Antibody Fv variants against a BadM/Rrf2 family regulator

The target is a BadM/Rrf2 family transcriptional regulator from Rhizobiaceae. The site is formed mainly by two helices and their connecting loop near the N terminus, together with the C-terminal helix and tail.

Target sequence: MEWTIHCCVTLAALPRSEFLSTRELAELYGLPKEYLSKAMQALSRARLLDKAMGPTGGYRLARPDSDINVLDIVEAIEGRAPLFTGTGLGRRSNERSDEGPDCPLNQVMMRADEAWRKVMREVTIKDLRLSAENKGQGS

Starting Fv: VH: EVQLVQSGAEVKKPGSSVKVSCKASGYTYPIDYIHWVRQAPGQGLEWIGEIFLGIARTKYNQKFKDRATLTVDKSTSTAYMELSSLRSEDTAVYYCARNPAISQSDGFDVWGQGTLVTVSS VL: DIQMTQSPSSVSASVGDRVTITCKASQSIGTDLAWYQQKPGKSPKLLIYKVGNLYSGVPSRFSDSGSGTDFTLTISSLQPEDFATYFCQQSYSLPLTFGGGTKVEIK

The two are predicted to dock like this:
């Protein structure tokens, strides 16, 4: 996950005419190519990346980095399933009571999931790129 | 802070080659570009080419593509510009300059001190 | 290749004067223009990038404007340290190209 986001920040930094292949991204960060290959394809299917035609291929951001947030990337890779799905039995969690499957732990985890998603929706690739620029210049 | 330190002045004969070095210090970000620009005495600036440091991908001004070679040695943080088949009109100060792609700035924010290359019989 | 034409080639001015330098592109470059200052025997120094973005540490008396093909650099009140040669540079397409320069001289 974290390296996929780093790749998106890298792609955002390049001129719009530049594409990077999965192999080039893997080389840049010293990562296994297989790790990135599925992630890049998932981002392309979610229309977060443009794919170059031709033998070298490659990817770039499909939209401006101000228009792509961290939640978009997470959901493209991992889907939209919540972090916590119920009371541990799942399919029987619909039996509501004041003390049953909707216990305080379940409510805390659902609120945490909502808060987590809200934070990620508010952070764009541009925000991360600007943050990386400051750290690269000696925070 | 980033600094670019270039190799010393060189005197060359026509038909020979020159290799100018550009060592970066205080720097670790792999998505920056190093550009090479020259300036003939009393003249303006002429772009030679660029190298993307992370993967050593190069692009050249078409005027120089058959004679210029840009490389980088990541282990020493040193970029190189080699110009072959030198002519007297290649006499110039050669600069390396950084473009920090992460900022999406298109400007060259850090320049080397320049390397005078003199081509004469 | 995009040609960058600067005018004037030189200007004589006094300390405190307002100086305007123009740069014209042979085709539209949007706002993909940078300005540099160069003193004799020294490397160029970045002043402004992407029209309107003053580089860190550059005095606020430097400003620029324009889009498309016509651009200007303005020094609102010339200081002794501003006597130098100024270059524009387009970053819209490769090869990157520079204007011929404008020398600002003491009158």
């Amino acid at each position: 996950m974290e390296w996929t986001i780093h790749c998106c920040v890298t792609l955002a930094a390049l001129p719009r005419s530049e594409f990077l292949s999965t192999r080039e991204l893997a080389e840049l960060y010293g990562l296994p190519k297989e790790y990135l290959s599925k992630a890049m394809q998932a981002l392309s299917r979610a229309r977060l990346l443009d794919k170059a035609m031709g033998p070298t291929g490659g990817y770039r951001l499909a939209r401006p980095d101000s228009d792509i947030n961290v939640l978009d990337i997470v959901e493209a890779i991992e889907g939209r399933a919540p972090l916590f799905t119920g009371t541990g039995l799942g399919r029987r969690s619909n039996e509501r009571s004041d003390e049953g499957p909707d216990c305080p732990l379940n409510q805390v985890m659902m609120r945490a999931d909502e808060a987590w998603r809200k934070v990620m929706r508010e952070v764009t690739i541009k925000d991360l790129r600007l943050s990386a620029e400051n750290k690269g210049q000696g925070s | 802070e980033v600094q670019l330190v270039q190799s010393g002045a060189e005197v060359k004969k026509p038909g020979s080659s020159v290799k100018v070095s550009c060592k970066a210090s205080g720097y670790t970000y792999p998505i920056d570009y190093i550009h090479w620009v020259r300036q003939a005495p009393g003249q303006g600036l002429e772009w030679i080419g660029e190298i993307f440091l992370g993967i050593a991908r190069t692009k050249y001004n078409q005027k120089f593509k058959d004679r210029a070679t840009l490389t980088v040695d990541k282990s020493t943080s040193t970029a190189y510009m080699e110009l072959s088949s030198l002519r007297s009109e290649d006499t110039a100060v050669y600069y390396c300059a950084r473009n920090p792609a992460i900022s999406q700035s298109d400007g060259f924010d850090v320049w080397g001190q320049g390397t005078l290359v003199t081509v004469s019989s | 290749d995009i040609q960058m034409t600067q005018s004037p080639s030189s200007v004589s001015a006094s300390v405190g004067d307002r100086v305007t330098i123009t740069c014209k592109a042979s085709q539209s470059i949007g706002t993909d223009l940078a300005w540099y200052q160069q003193k004799p025997g020294k490397s160029p120094k970045l002043l402004i990038y992407k029209v309107g973005n003053l580089y860190s540490g550059v005095p606020s008396r430097f400003s620029d404007s324009g889009s498309g093909t016509d651009f200007t650099l303005t020094i609102s009140s010339l200081q002794p340290e501003d006597f130098a040669t100024y270059f524009c540079q387009q970053s819209y397409s490769l090869p990157l190209t520079f204007g011929g320069g404008t020398k600002v001289e003491i009158k």

All structures and outcomes here are computed predictions, and none has been checked by experiment. Binder residues are marked HC for the heavy chain or LC for the light chain, and unmarked residues belong to the target. Numbering is sequential along each chain. Each round makes one substitution in the current lead, which is initially the starting Fv.

Round 1. With HC G54H, the binder is predicted to grip the target worse. This CDR-H2 glycine only grazes target L28, and the histidine variant has no reliably modelled pose. There may be little tolerance for a side chain here, and the glycine stays.

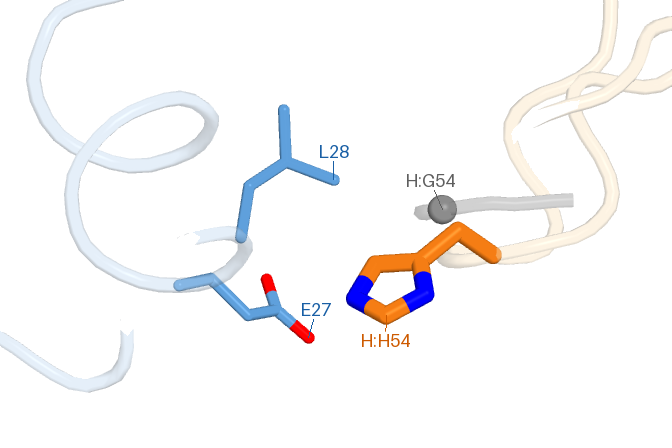
HC G54H near target E27 and L28, with the old residue in gray, the new one in orange and the target in blue. Here and below, any dashes link polar atoms that lie close in one sampled model; the text counts only contacts that most of the models share.

Round 2. Grafting HC R57N onto the current lead leaves its predicted grip about unchanged. The CDR-H2 arginine forms salt bridges with E18 and E24 and a hydrogen bond to the F19 backbone, whereas asparagine only hydrogen-bonds to E24. The pose shifts, giving up some packing on A132 and E133, while HC Y33 reaches E18, HC K59 bonds to the F19 backbone and HC N99 meets P15. These gains may offset the losses. The substitution is not kept.

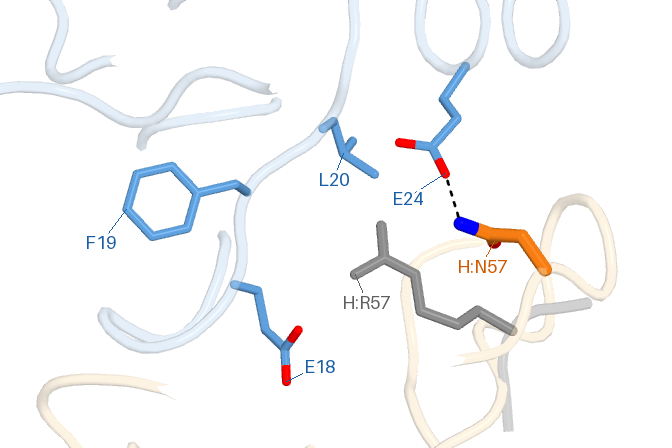
HC R57N with target E18, F19, L20 and E24.

Round 3. HC D106Y is expected to improve binding greatly. The CDR-H3 aspartate has no lasting contact with the target. Tyrosine lies against P15 and E18 and hydrogen-bonds to S17 and E18. HC Y33 and HC R57 also gain packing on E18 and E24 respectively, though HC S103 leaves E133. The large ring probably spans a gap to the target loop, and removing a negative charge near E18 may help too. This variant becomes the current lead.

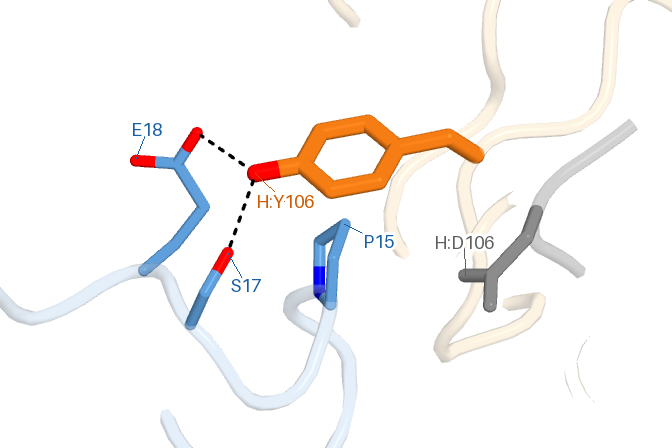
HC D106Y with target P15, S17 and E18, the two designs superimposed.

Round 4. Predicted binding with HC I102L worsens sharply. In CDR-H3, the isoleucine rests on E133 while its backbone hydrogen-bonds to R129. With leucine, the binder cannot be placed with confidence. The two side chains are alike in size and hydrophobicity, so shape is the likely cause: branching at the beta carbon may help seat the loop against the C-terminal helix. Isoleucine stays.

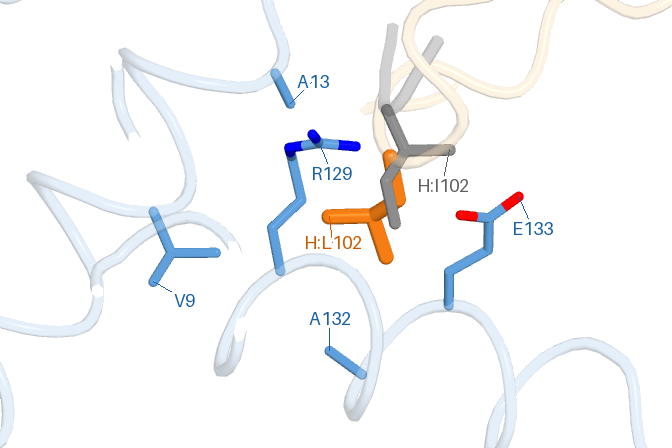
HC I102L with target V9, A13, R129, A132 and E133.

Round 5. For the HC I55H variant, the computed strength of binding shrinks greatly. This CDR-H2 isoleucine lies across E24, E27 and L28 on one face of a helix, and histidine yields no dependable pose. A flat, polar ring probably fits poorly against the leucine and the carbon stems of the glutamates. The lead is unchanged.

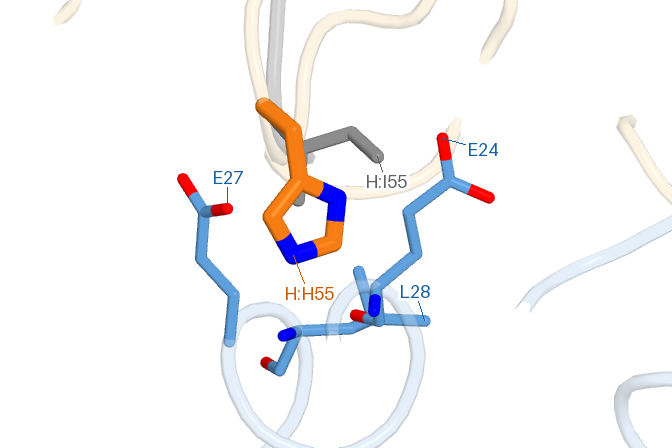
HC I55H with target E24, E27 and L28, the two designs superimposed.

Round 6. Following HC R57S, the target is predicted to be bound worse than by the current lead. Serine hydrogen-bonds to E24 but lacks the arginine's salt bridges and its bond to F19. LC L94 gains contact with S17, while hydrogen bonds from HC I102 to R129 and from HC Y106 to S17 and E18 disappear. Asparagine is tolerated in the starting Fv, so these wider losses may matter as much as the missing charge. Arginine stays.

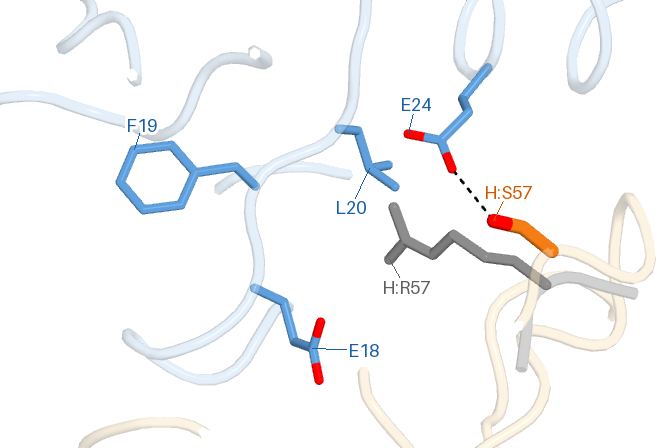
HC R57S with target E18, F19, L20 and E24.

Round 7. With HC N99M, the modelled binder grips the target better. Both residues only brush P15 from CDR-H3, so direct contact does not explain the gain. HC Y106, however, trades its hydrogen bonds to S17 and E18 for bonds to the A13 and L14 backbone and settles against L14, while HC Y33 loses its packing on E18. Methionine may act by reshaping the loop around HC Y106. It is carried forward.

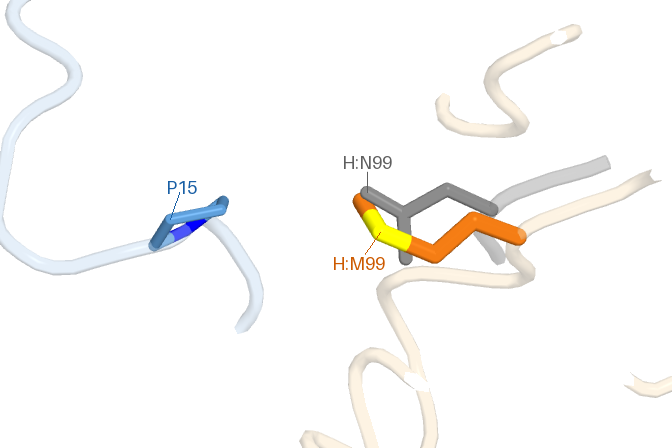
HC N99M with target P15.

Round 8. Grafting HC R57W onto the current lead greatly loosens its predicted grip. Arginine ties together E18, F19 and E24, whereas the tryptophan variant has no trustworthy pose. The smaller neutral residues tried here cost less, which suggests that the rigid, bulky ring adds a problem of fit to the loss of charge. The substitution is dropped.

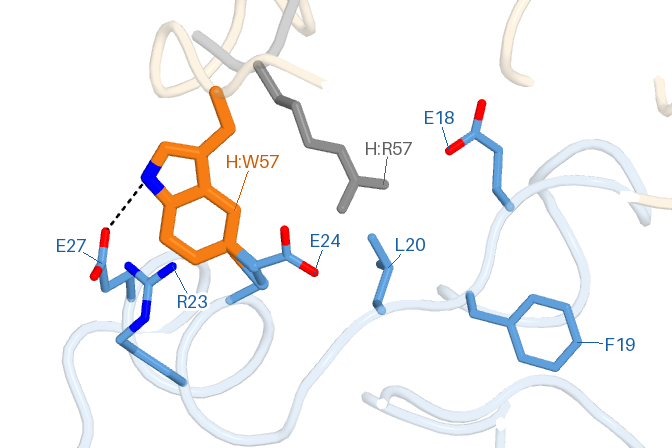
HC R57W with target E18, F19, L20, R23, E24 and E27.

Round 9. HC G54A is expected to impair binding. Alanine, like glycine, only skims L28, but neighbouring HC I55 loses its packing on L28 and HC Q104 loses its packing on A13. Since both a methyl group and a histidine ring are unfavorable, CDR-H2 may depend on the small size or backbone freedom of glycine, which is retained.

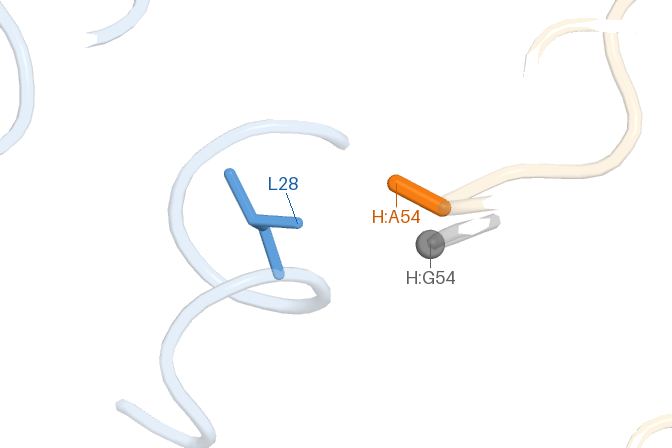
HC G54A with target L28.

Round 10. Predicted binding with HC Y29F holds at about the same level. The CDR-H1 tyrosine rests on G136 in the target's tail and hydrogen-bonds to its backbone. Phenylalanine keeps the packing without the bond, so the hydroxyl seems to add little. The lead keeps tyrosine.

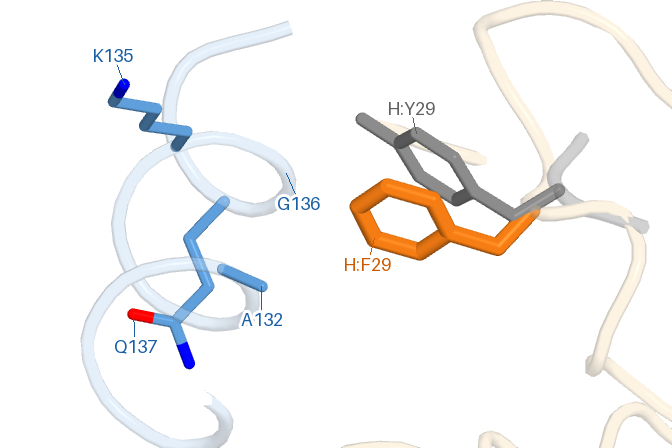
HC Y29F with target A132, K135, G136 and Q137.

Round 11. For the HC A101M variant, the modelled strength of binding shrinks. The CDR-H3 alanine sits against A13, and methionine extends to L14 as well. Target R16 gains a salt bridge with HC E50 and contact with LC L94, but HC Y33 comes off L14 and HC Y29 lets go of G136. The longer side chain appears to displace more useful contacts than it creates, and alanine stays.

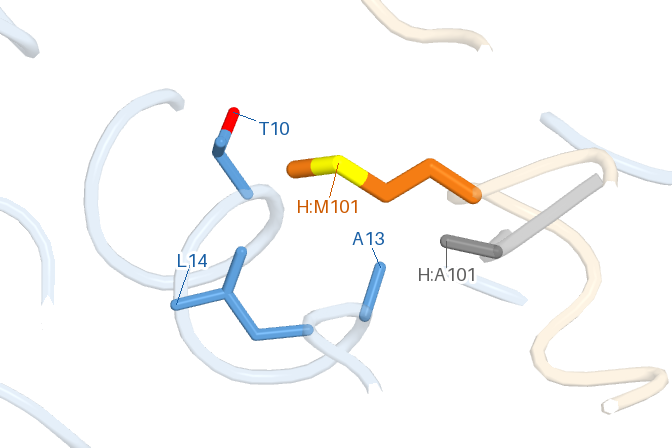
HC A101M with target T10, A13 and L14.

Round 12. Following HC I55K, the target is predicted to be bound far worse than by the current lead. Lysine might seem a good match for E24 and E27, but the isoleucine's packing on these residues and L28 gives way to an uncertain pose. Together with the histidine result, this suggests that the patch needs a compact nonpolar partner despite its charge. Lysine is not kept.

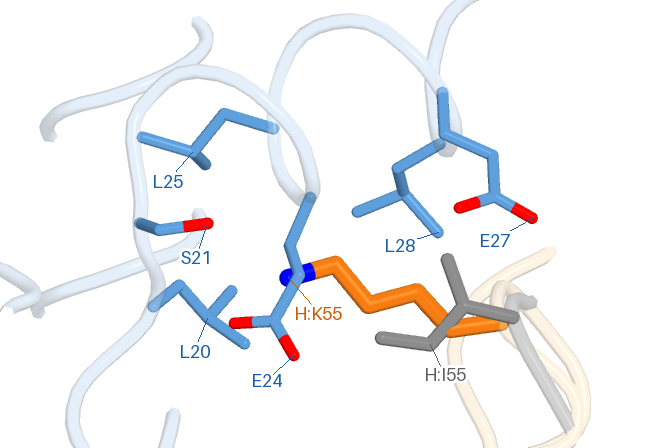
HC I55K with target L20, S21, E24, L25, E27 and L28, the two designs superimposed.

Round 13. With HC Y33N, the binder is computed to grip the target far worse. This CDR-H1 tyrosine leans on L14, and no reliable pose emerges with asparagine. A short, polar side chain probably cannot replace the ring's cover of the leucine. The lead stands.

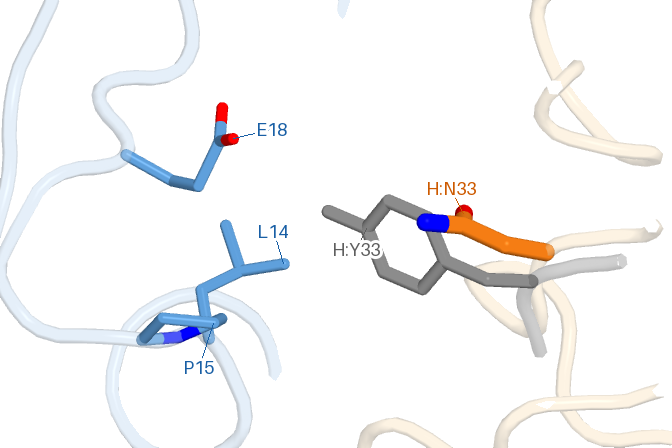
HC Y33N with target L14, P15 and E18.

Round 14. Grafting HC E50H onto the current lead improves its predicted grip. The CDR-H2 glutamate places a negative charge close to target E18, whereas histidine makes only glancing contact there. HC Y33 and HC K59 now close in on E18, and HC Y29 reaches Q137. Relief of charge repulsion is the likely benefit, allowing neighbouring residues to fit more snugly. This variant becomes the current lead.

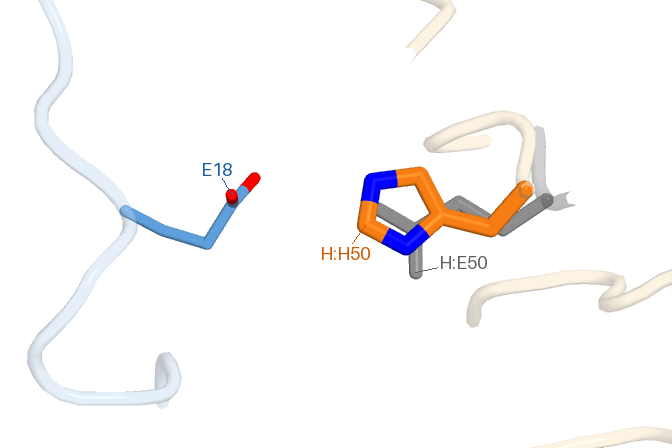
HC E50H with target E18.

Round 15. HC Y33R is expected to impair binding severely. Tyrosine lies against L14 and E18 and hydrogen-bonds to E18. Arginine forms a salt bridge with E18 and touches P15, but leaves L14. Packing of HC Y29 on Q137, HC F52 on L20 and HC K59 on E18 is also lost, although HC I31 meets T10 and HC S103 meets E133. As with asparagine, losing the aromatic ring seems costly, even with a salt bridge in exchange. Tyrosine stays.

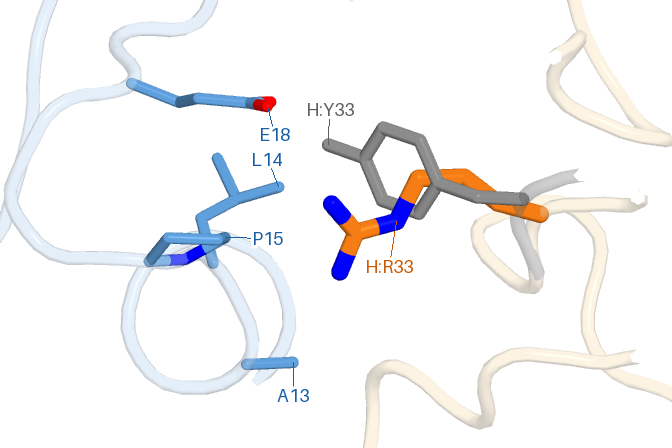
HC Y33R with target A13, L14, P15 and E18.

Round 16. Modelled binding with HC Y106P worsens greatly. Tyrosine covers A13, L14 and P15 and hydrogen-bonds to the A13 and L14 backbone, while proline makes no stable contact. HC Q104 also loses its bond to D65, and packing of HC I102 on R129 and HC K59 on E18 lapses. Proline lacks the reach of tyrosine and may also distort CDR-H3. It is not kept.

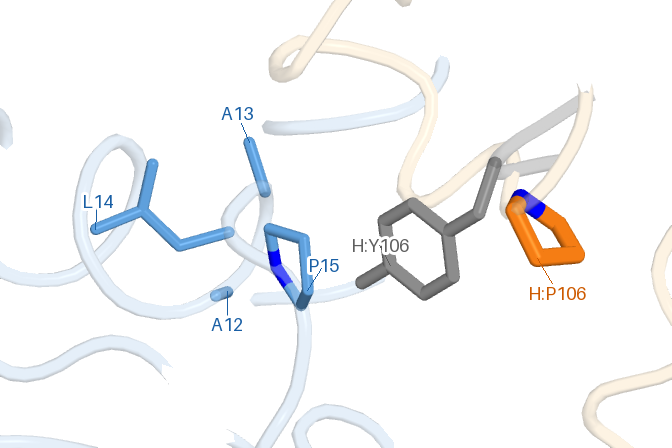
HC Y106P with target A12, A13, L14 and P15.

The best design combines HC D106Y, HC N99M and HC E50H. It is predicted to bind far better than the starting Fv, and its interface is modelled with confidence.

Final Fv: VH: EVQLVQSGAEVKKPGSSVKVSCKASGYTYPIDYIHWVRQAPGQGLEWIGHIFLGIARTKYNQKFKDRATLTVDKSTSTAYMELSSLRSEDTAVYYCARMPAISQSYGFDVWGQGTLVTVSS VL: DIQMTQSPSSVSASVGDRVTITCKASQSIGTDLAWYQQKPGKSPKLLIYKVGNLYSGVPSRFSDSGSGTDFTLTISSLQPEDFATYFCQQSYSLPLTFGGGTKVEIK

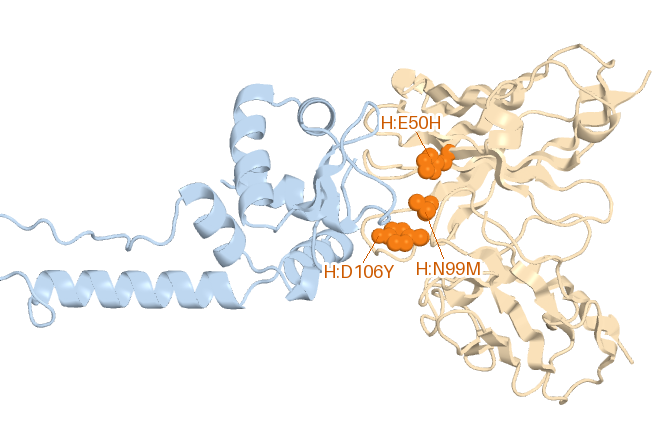
The final complex, with the target in pale blue, the binder in pale orange and the side chains that differ from the start as orange spheres.

The predictions favor an interface carried by the heavy chain. On target A13 to P15, they favor tyrosines at HC 33 and HC 106, which combine broad packing with hydrogen bonds, supported by methionine at HC 99 and a small alanine at HC 101. HC F52 covers L14 and L20, and HC Q104 hydrogen-bonds to A12, D65 and R129, though neither is varied here. Isoleucine is preferred both at HC 55, against E24, E27 and L28, and at HC 102, against the C-terminal helix. Glycine is preferred at HC 54, while HC 29 accepts tyrosine or phenylalanine.

Around the acidic E18 and E24, the favored design has salt bridges from HC R57 and HC K59 and a histidine at HC 50, although asparagine at HC 57 does about as well in the starting Fv. The predictions argue against an acid next to E18, polar or charged residues at HC 55, added bulk at HC 54 or HC 101, serine or tryptophan at HC 57, leucine at HC 102, and giving up the aromatic ring at HC 33 or HC 106.